# Fitting a nanobody to a putative glutaredoxin

A loop proline, with an aspartate and two leucines on the strand just beyond it, marks the binding site on this target, a putative glutaredoxin from Candidatus Dojkabacteria.

Target sequence: MNVRDDITKITMYSTSWCGDCVRARMFFDRFKIDYIEVDIEEQPDAEMVMRQLSGGRRSVPTIHIEYKDNAPADLLIEPDFNELAKTFLL

Starting nanobody: QVQLVESGGGLVQAGDSLRLSCAASGRTFSSLNMGWFRQAPGKERERVASILAINGVADYADSVKGRFTISRDNAKRTLYLQMNTLKPEDTAVYYCAARLRGRRAYWGQGTQVTVSS

Every structure and change in binding described here is predicted, not measured. Numbering runs sequentially along each chain, without an antibody scheme. Each step modifies the baseline, the best design so far, and only improvements carry forward.

## Step 1

Problem: Is I54S/R99Q a favourable change for binding the target?

Solution: No, it is predicted to be unfavourable. Binder Ile54, in CDR2, lies against target Ile77. Binder Arg99, in CDR3, meets target Tyr67 and hydrogen-bonds to the Pro72 backbone, though near the like-charged Arg4. The variant cannot be placed reliably, so the cause stays open.

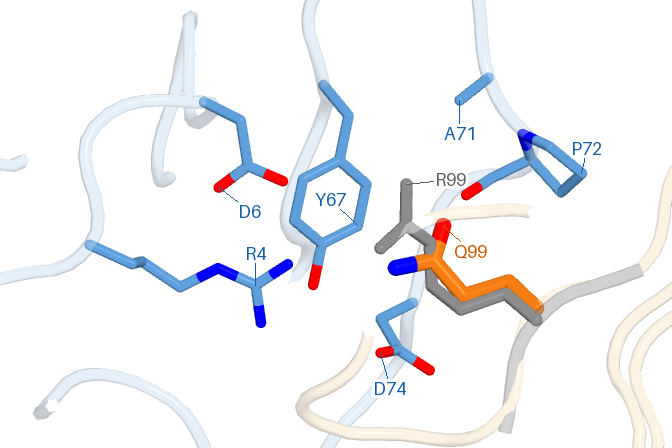
R99Q near target Arg4, Tyr67 and Pro72, with the old side chain gray, the new one orange and target residues blue. Dashes in these pictures mark polar contacts in a single prediction; some don't hold up in repeat predictions, and the text doesn't count them.

## Step 2

Problem: What is the likely effect of N33R/R99Y?

Solution: A predicted loss in binding. Binder Asn33, in CDR1, hydrogen-bonds to target Asp74 and the Ala73 backbone. Either bulky replacement might crowd this stretch, but no dependable pose emerges to show it.

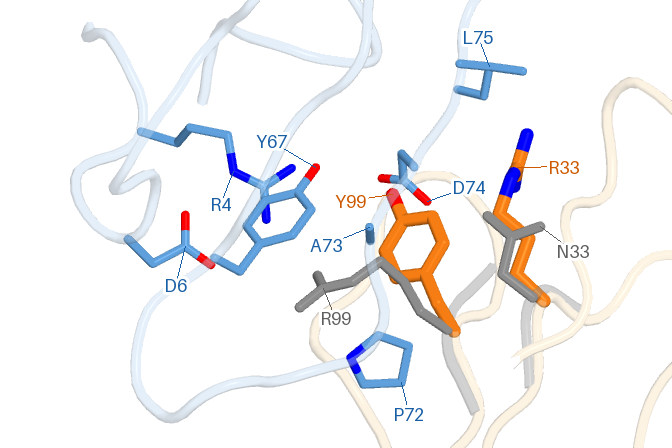
N33R/R99Y overlaid on the baseline pose, near target Tyr67, Pro72 and Asp74.

## Step 3

Problem: Does R101Y help, hurt or make no difference?

Solution: It hurts predicted binding. Binder Arg101, in CDR3, lies along target Asp74 and Leu76 and forms a salt bridge with Glu83. Tyrosine leaves the docking uncertain, perhaps because it lacks arginine's charge and flexible reach.

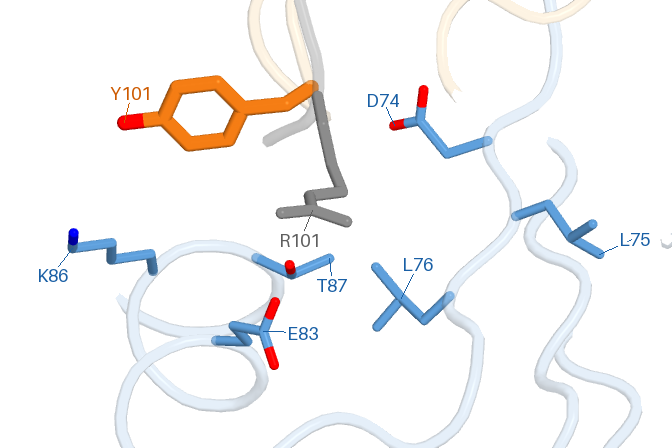
R101Y among target Asp74, Leu76 and Glu83.

## Step 4

Problem: Is N33S/L52F expected to increase affinity?

Solution: Yes, an increase is expected, and both substitutions are kept. In CDR2, binder Leu52 meets only target Leu75, whereas Phe52 also covers target Leu53, His64, Ala73 and Asp74. Binder Ser33 gives up asparagine's hydrogen bonds and only brushes the surface. The broad ring plausibly outweighs that loss, although neither substitution is tested alone.

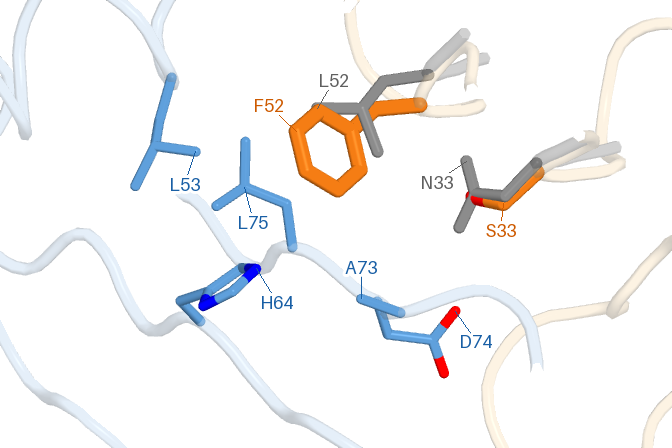
N33S/L52F with target Leu53, His64, Asp74 and Leu75.

## Step 5

Problem: Consider R99Q/L100E. Does it raise, lower or preserve binding?

Solution: It raises predicted binding, and the pair joins the baseline. Neutral binder Gln99 keeps the contacts with target Tyr67 and Pro72 and now hydrogen-bonds to target Arg4. Binder Glu100 grazes that arginine, where leucine had no lasting contact. Both changes may ease charge repulsion. Meanwhile, binder Arg101 switches its salt bridge from target Glu83 to Asp74.

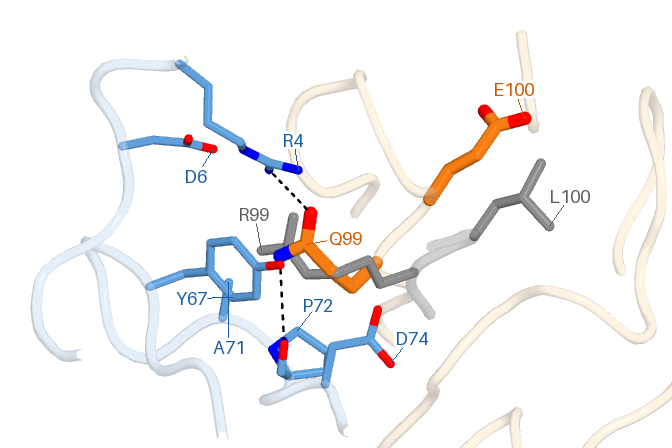
R99Q/L100E beside target Arg4, Tyr67 and Pro72.

## Step 6

Problem: In brief, what is the predicted consequence of Q99Y for binding?

Solution: Steep decline. Binder Gln99 bridges target Arg4 and the Pro72 backbone with hydrogen bonds. A rigid ring probably cannot do the same, and the variant has no trustworthy pose.

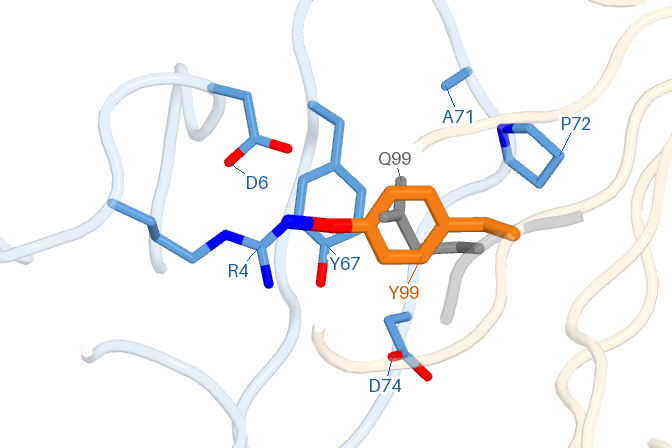
Q99Y near target Arg4, Tyr67 and Pro72.

## Step 7

Problem: Could A105S be a favourable change for binding?

Solution: Yes, the prediction is favourable, and serine stays. Binder Ala105, in CDR3, skims target Ala71 and Pro72, while serine skims target Arg4, Asp6, Tyr67 and Ala71. A backbone hydrogen bond to target Arg4 passes from binder Arg103 to Glu100, and binder Arg104 loses a salt bridge with target Asp5. A hydroxyl may suit these polar surroundings, but the contacts do not clearly explain the gain.

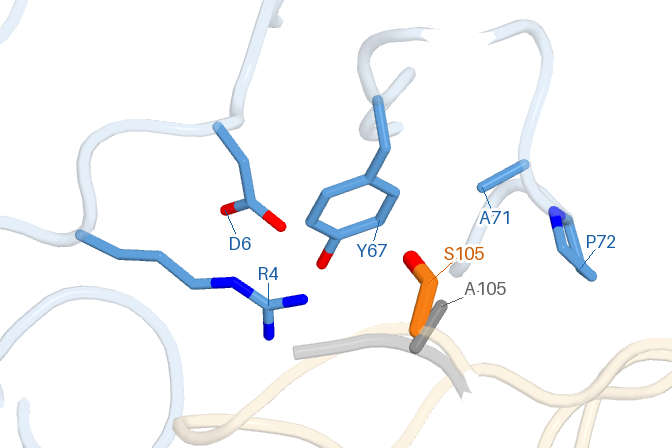
A105S with target Arg4, Asp6, Tyr67 and Ala71.

## Step 8

Problem: What is I54S/N55T likely to do?

Solution: A gain in binding is predicted, and both carry forward. Binder Ser54 trades isoleucine's packing along target Leu75, Leu76 and Ile77 for a hydrogen bond to the Leu75 backbone. Binder Thr55 drops a bond to the target Leu53 backbone but rests against target Ser54, Arg57 and Ile77. Binder Val57 also gains contacts, suggesting that the pair seats CDR2 more snugly. Both substitutions from step 1 are now in the baseline, so context appears to matter.

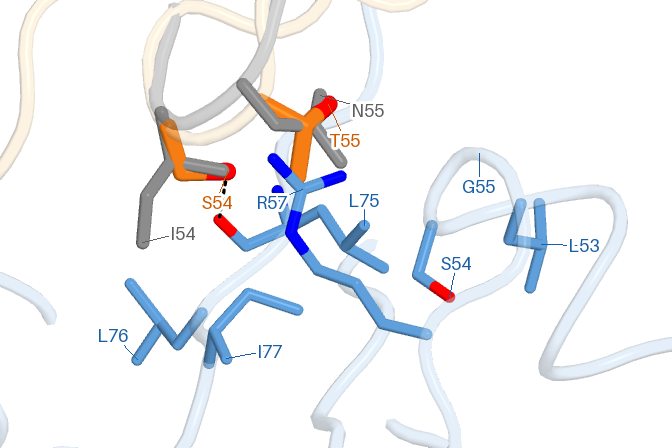
I54S/N55T against target Ser54, Arg57, Leu75 and Ile77.

## Step 9

Problem: Rate E100D/R103Y: helpful, harmful or neutral?

Solution: Harmful to predicted binding. Binder Asp100 retains the backbone hydrogen bond to target Arg4. Binder position 103 remains marginal, losing only a faint touch on target Leu90. These contacts leave the loss unexplained.

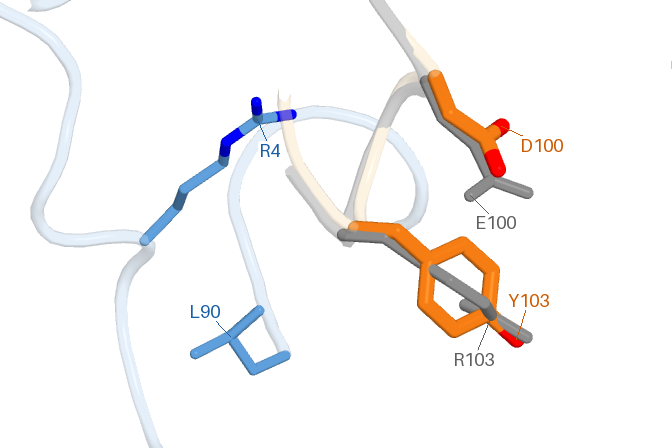
E100D/R103Y near target Arg4 and Leu90.

## Step 10

Problem: Should G35T/S54R increase affinity?

Solution: No, a large decrease is expected. Binder Gly35, in CDR1, just reaches target Pro72, and binder Ser54 bonds to the target's strand. Either position may lack room for a larger residue, though the variant cannot be positioned with confidence.

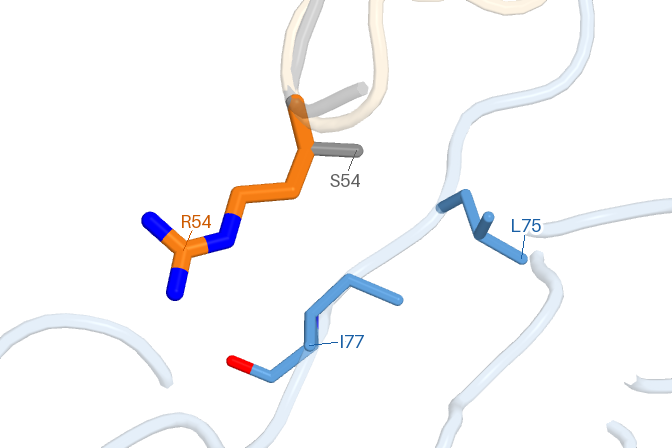
S54R overlaid on the baseline pose, beside target Leu75 and Ile77.

## Step 11

Problem: Does S33T/R104Y raise, lower or preserve binding?

Solution: It lowers predicted binding sharply. By now binder Ser33 sits against target Asp74 and hydrogen-bonds to it, while binder Arg104 only grazes target Arg4 and Asp6. Threonine's extra methyl could disturb that bond, but without a reliable pose neither substitution can be singled out.

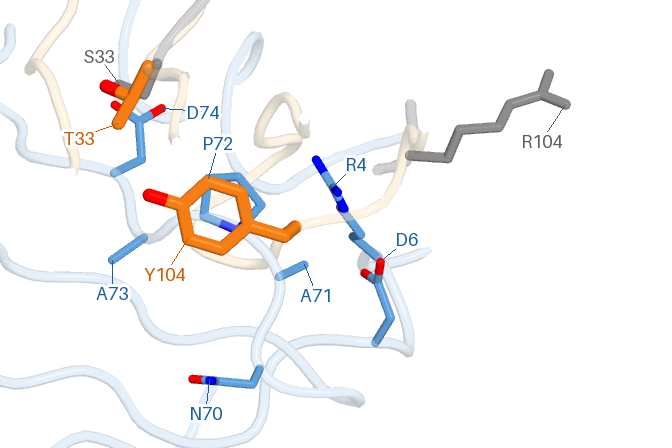
S33T/R104Y overlaid on the baseline pose, with target Arg4, Asp6 and Asp74.

## Step 12

Problem: Sum up the predicted effect of S31L/S105A on binding.

Solution: Large decline. Binder position 31, in CDR1, makes no lasting contact either way, and binder Ala105 brushes only target Ala71. Hydrogen bonds from binder Gln99 to target Pro72 and from binder Glu100 to target Arg4 disappear. Taken with step 7, this suggests that serine helps arrange CDR3, although Leu31 may contribute to the loss.

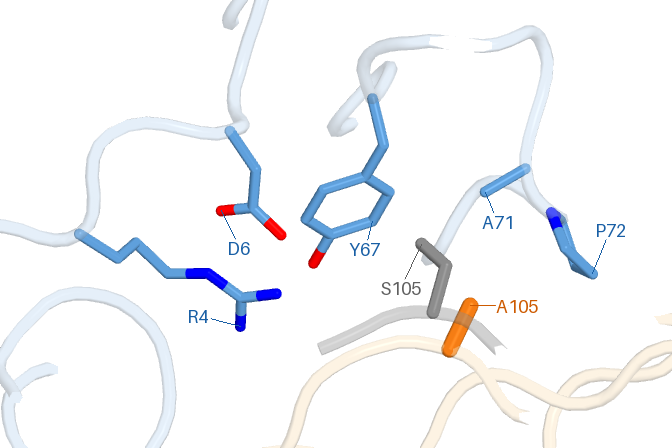
S105A near target Arg4, Tyr67 and Ala71.

## Step 13

Problem: Would S33I/S105R be favourable for binding?

Solution: No, it is predicted to be strongly unfavourable. Isoleucine removes the hydroxyl that bonds to target Asp74, and arginine may bring positive charge near target Arg4. Both explanations are tentative, since the docking is unresolved.

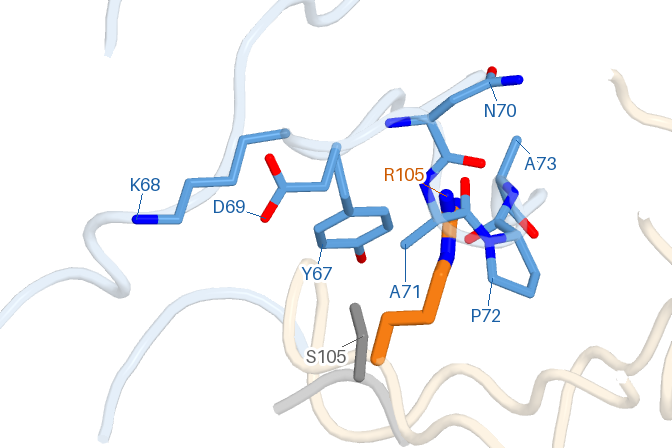
S105R overlaid on the baseline pose, along target Tyr67 to Ala73.

## Step 14

Problem: What effect is likely from S54L?

Solution: A large predicted loss in binding. Binder Leu54 touches target Leu76 and Ile77 but forfeits the hydrogen bond to the Leu75 backbone. Neighbouring binder Thr55 loses its contacts with target Arg57 and Ile77. Hydrophobic bulk seems a poor exchange for a small polar residue that lets the loop settle.

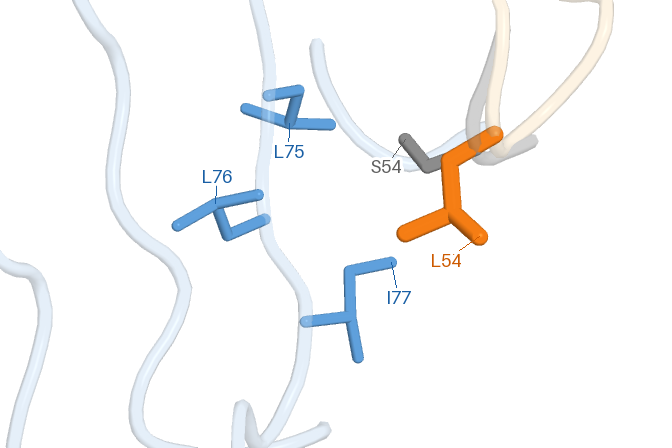
S54L beside target Leu75, Leu76 and Ile77.

## Step 15

Problem: Does S33T/R101K help, hurt or leave binding unchanged?

Solution: It hurts predicted binding greatly. Binder Arg101 now forms salt bridges with both target Asp74 and Glu83 and bonds to the Leu75 backbone. Lysine keeps the charge but probably cannot span so many partners. No convincing pose is found, and S33T, also present in step 11, may share the blame.

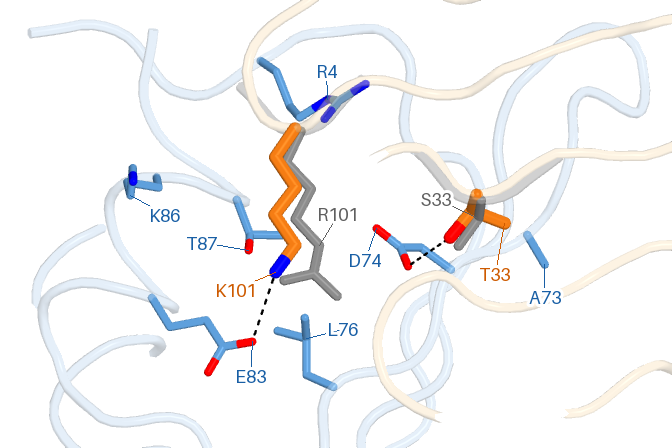
S33T/R101K among target Asp74, Leu76, Glu83 and Thr87.

## Step 16

Problem: Is higher affinity expected from R103H/S105I?

Solution: No, a large decrease is expected. Binder Arg103 and Ser105 touch the target only lightly, around its Arg4. Isoleucine may be too bulky and nonpolar here, but the variant's placement is too uncertain to tell.

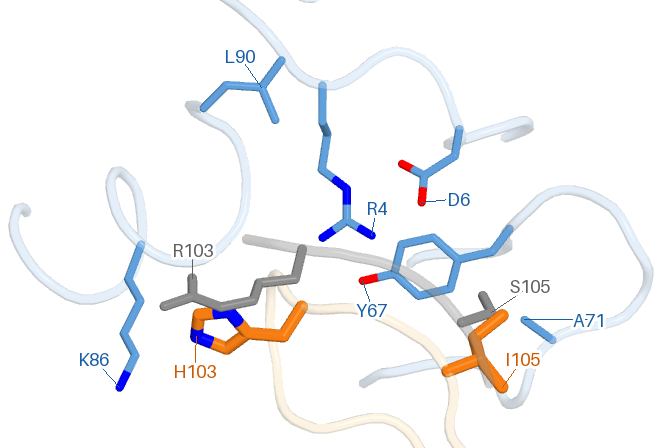
R103H/S105I near target Arg4, Asp6, Tyr67 and Leu90.

## Step 17

Problem: Consider S54L/A98V. Is binding raised, lowered or preserved?

Solution: It is greatly lowered in the prediction. Binder Leu54 again loses the strand hydrogen bond, meeting only target Leu76. Binder Val98, like alanine, hardly reaches target Pro72, and binder Gly102 loses a backbone bond with target Thr87. Step 14 suggests that leucine alone could account for the decline.

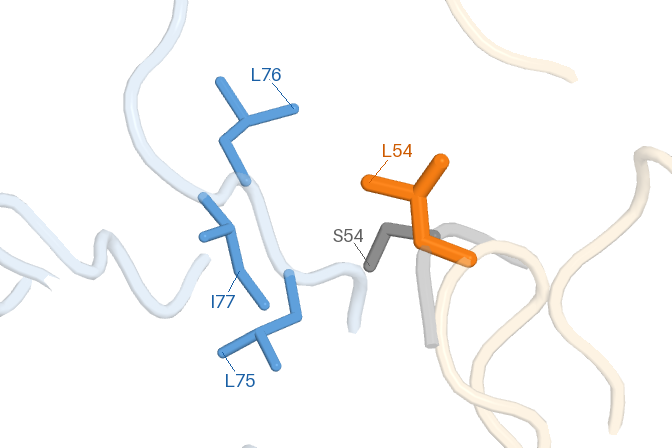
S54L with target Leu75, Leu76 and Ile77.

## Step 18

Problem: Briefly, what does S33N/T55N do to predicted binding?

Solution: It brings a steep decline. Binder Asn33 still bonds to target Asp74. Binder Asn55 regains its bond to the target Leu53 backbone but leaves target Ser54 and Arg57. Binder Val57, Gln99 and Arg101 each lose a contact, so restoring both asparagines may shift the wider interface.

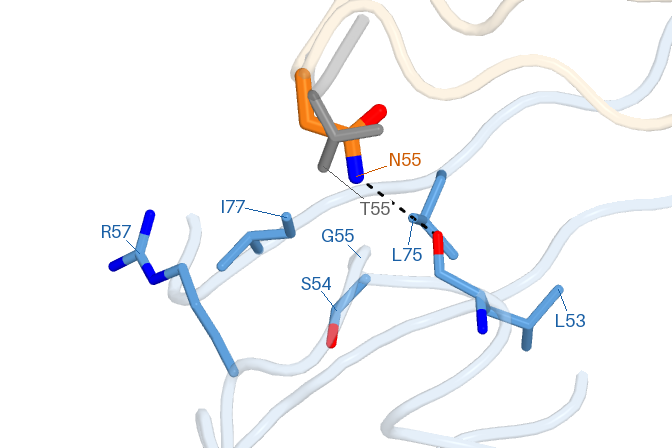
T55N near target Leu53, Ser54, Arg57 and Ile77.

## What this target wants

The best design comes from step 8. It carries N33S/L52F/I54S/N55T/R99Q/L100E/A105S and is predicted to bind far better than the start.

Final sequence: QVQLVESGGGLVQAGDSLRLSCAASGRTFSSLSMGWFRQAPGKERERVASIFASTGVADYADSVKGRFTISRDNAKRTLYLQMNTLKPEDTAVYYCAAQERGRRSYWGQGTQVTVSS

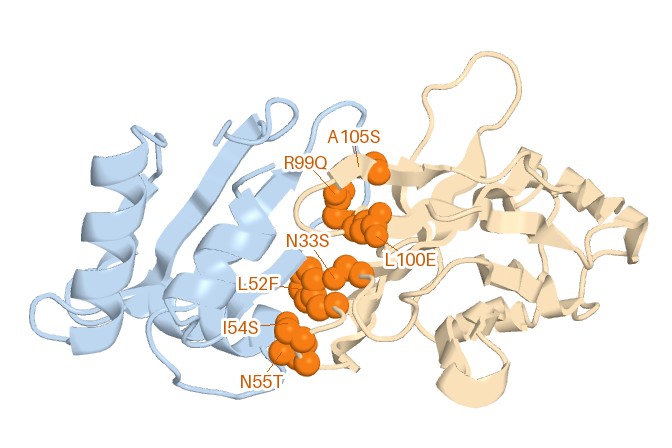
The final complex, with the target pale blue, the binder pale orange and side chains that differ from the start as orange spheres.

Along the target's Asp74 to Ile77 strand, the predictions favour a binder with an aromatic ring at 52 and small hydroxyl-bearing residues at 33, 54 and 55. They also favour arginine at 101, reaching target Asp74 and Glu83.

Near target Arg4, they favour a neutral amide at binder position 99 and serine at 105, with glutamate at 100 supported only by paired changes. Binder Phe37, Ala97 and Trp107 cover target Ala71 and Pro72, and binder Gly102 bonds to the backbone of target Lys86 and Thr87, though none of these four is varied.

The clearest things to avoid are tyrosine at binder positions 99 or 101 and leucine at 54, each of which lowers predicted binding on its own. Paired substitutions also caution against anything larger than serine at 33 or 105.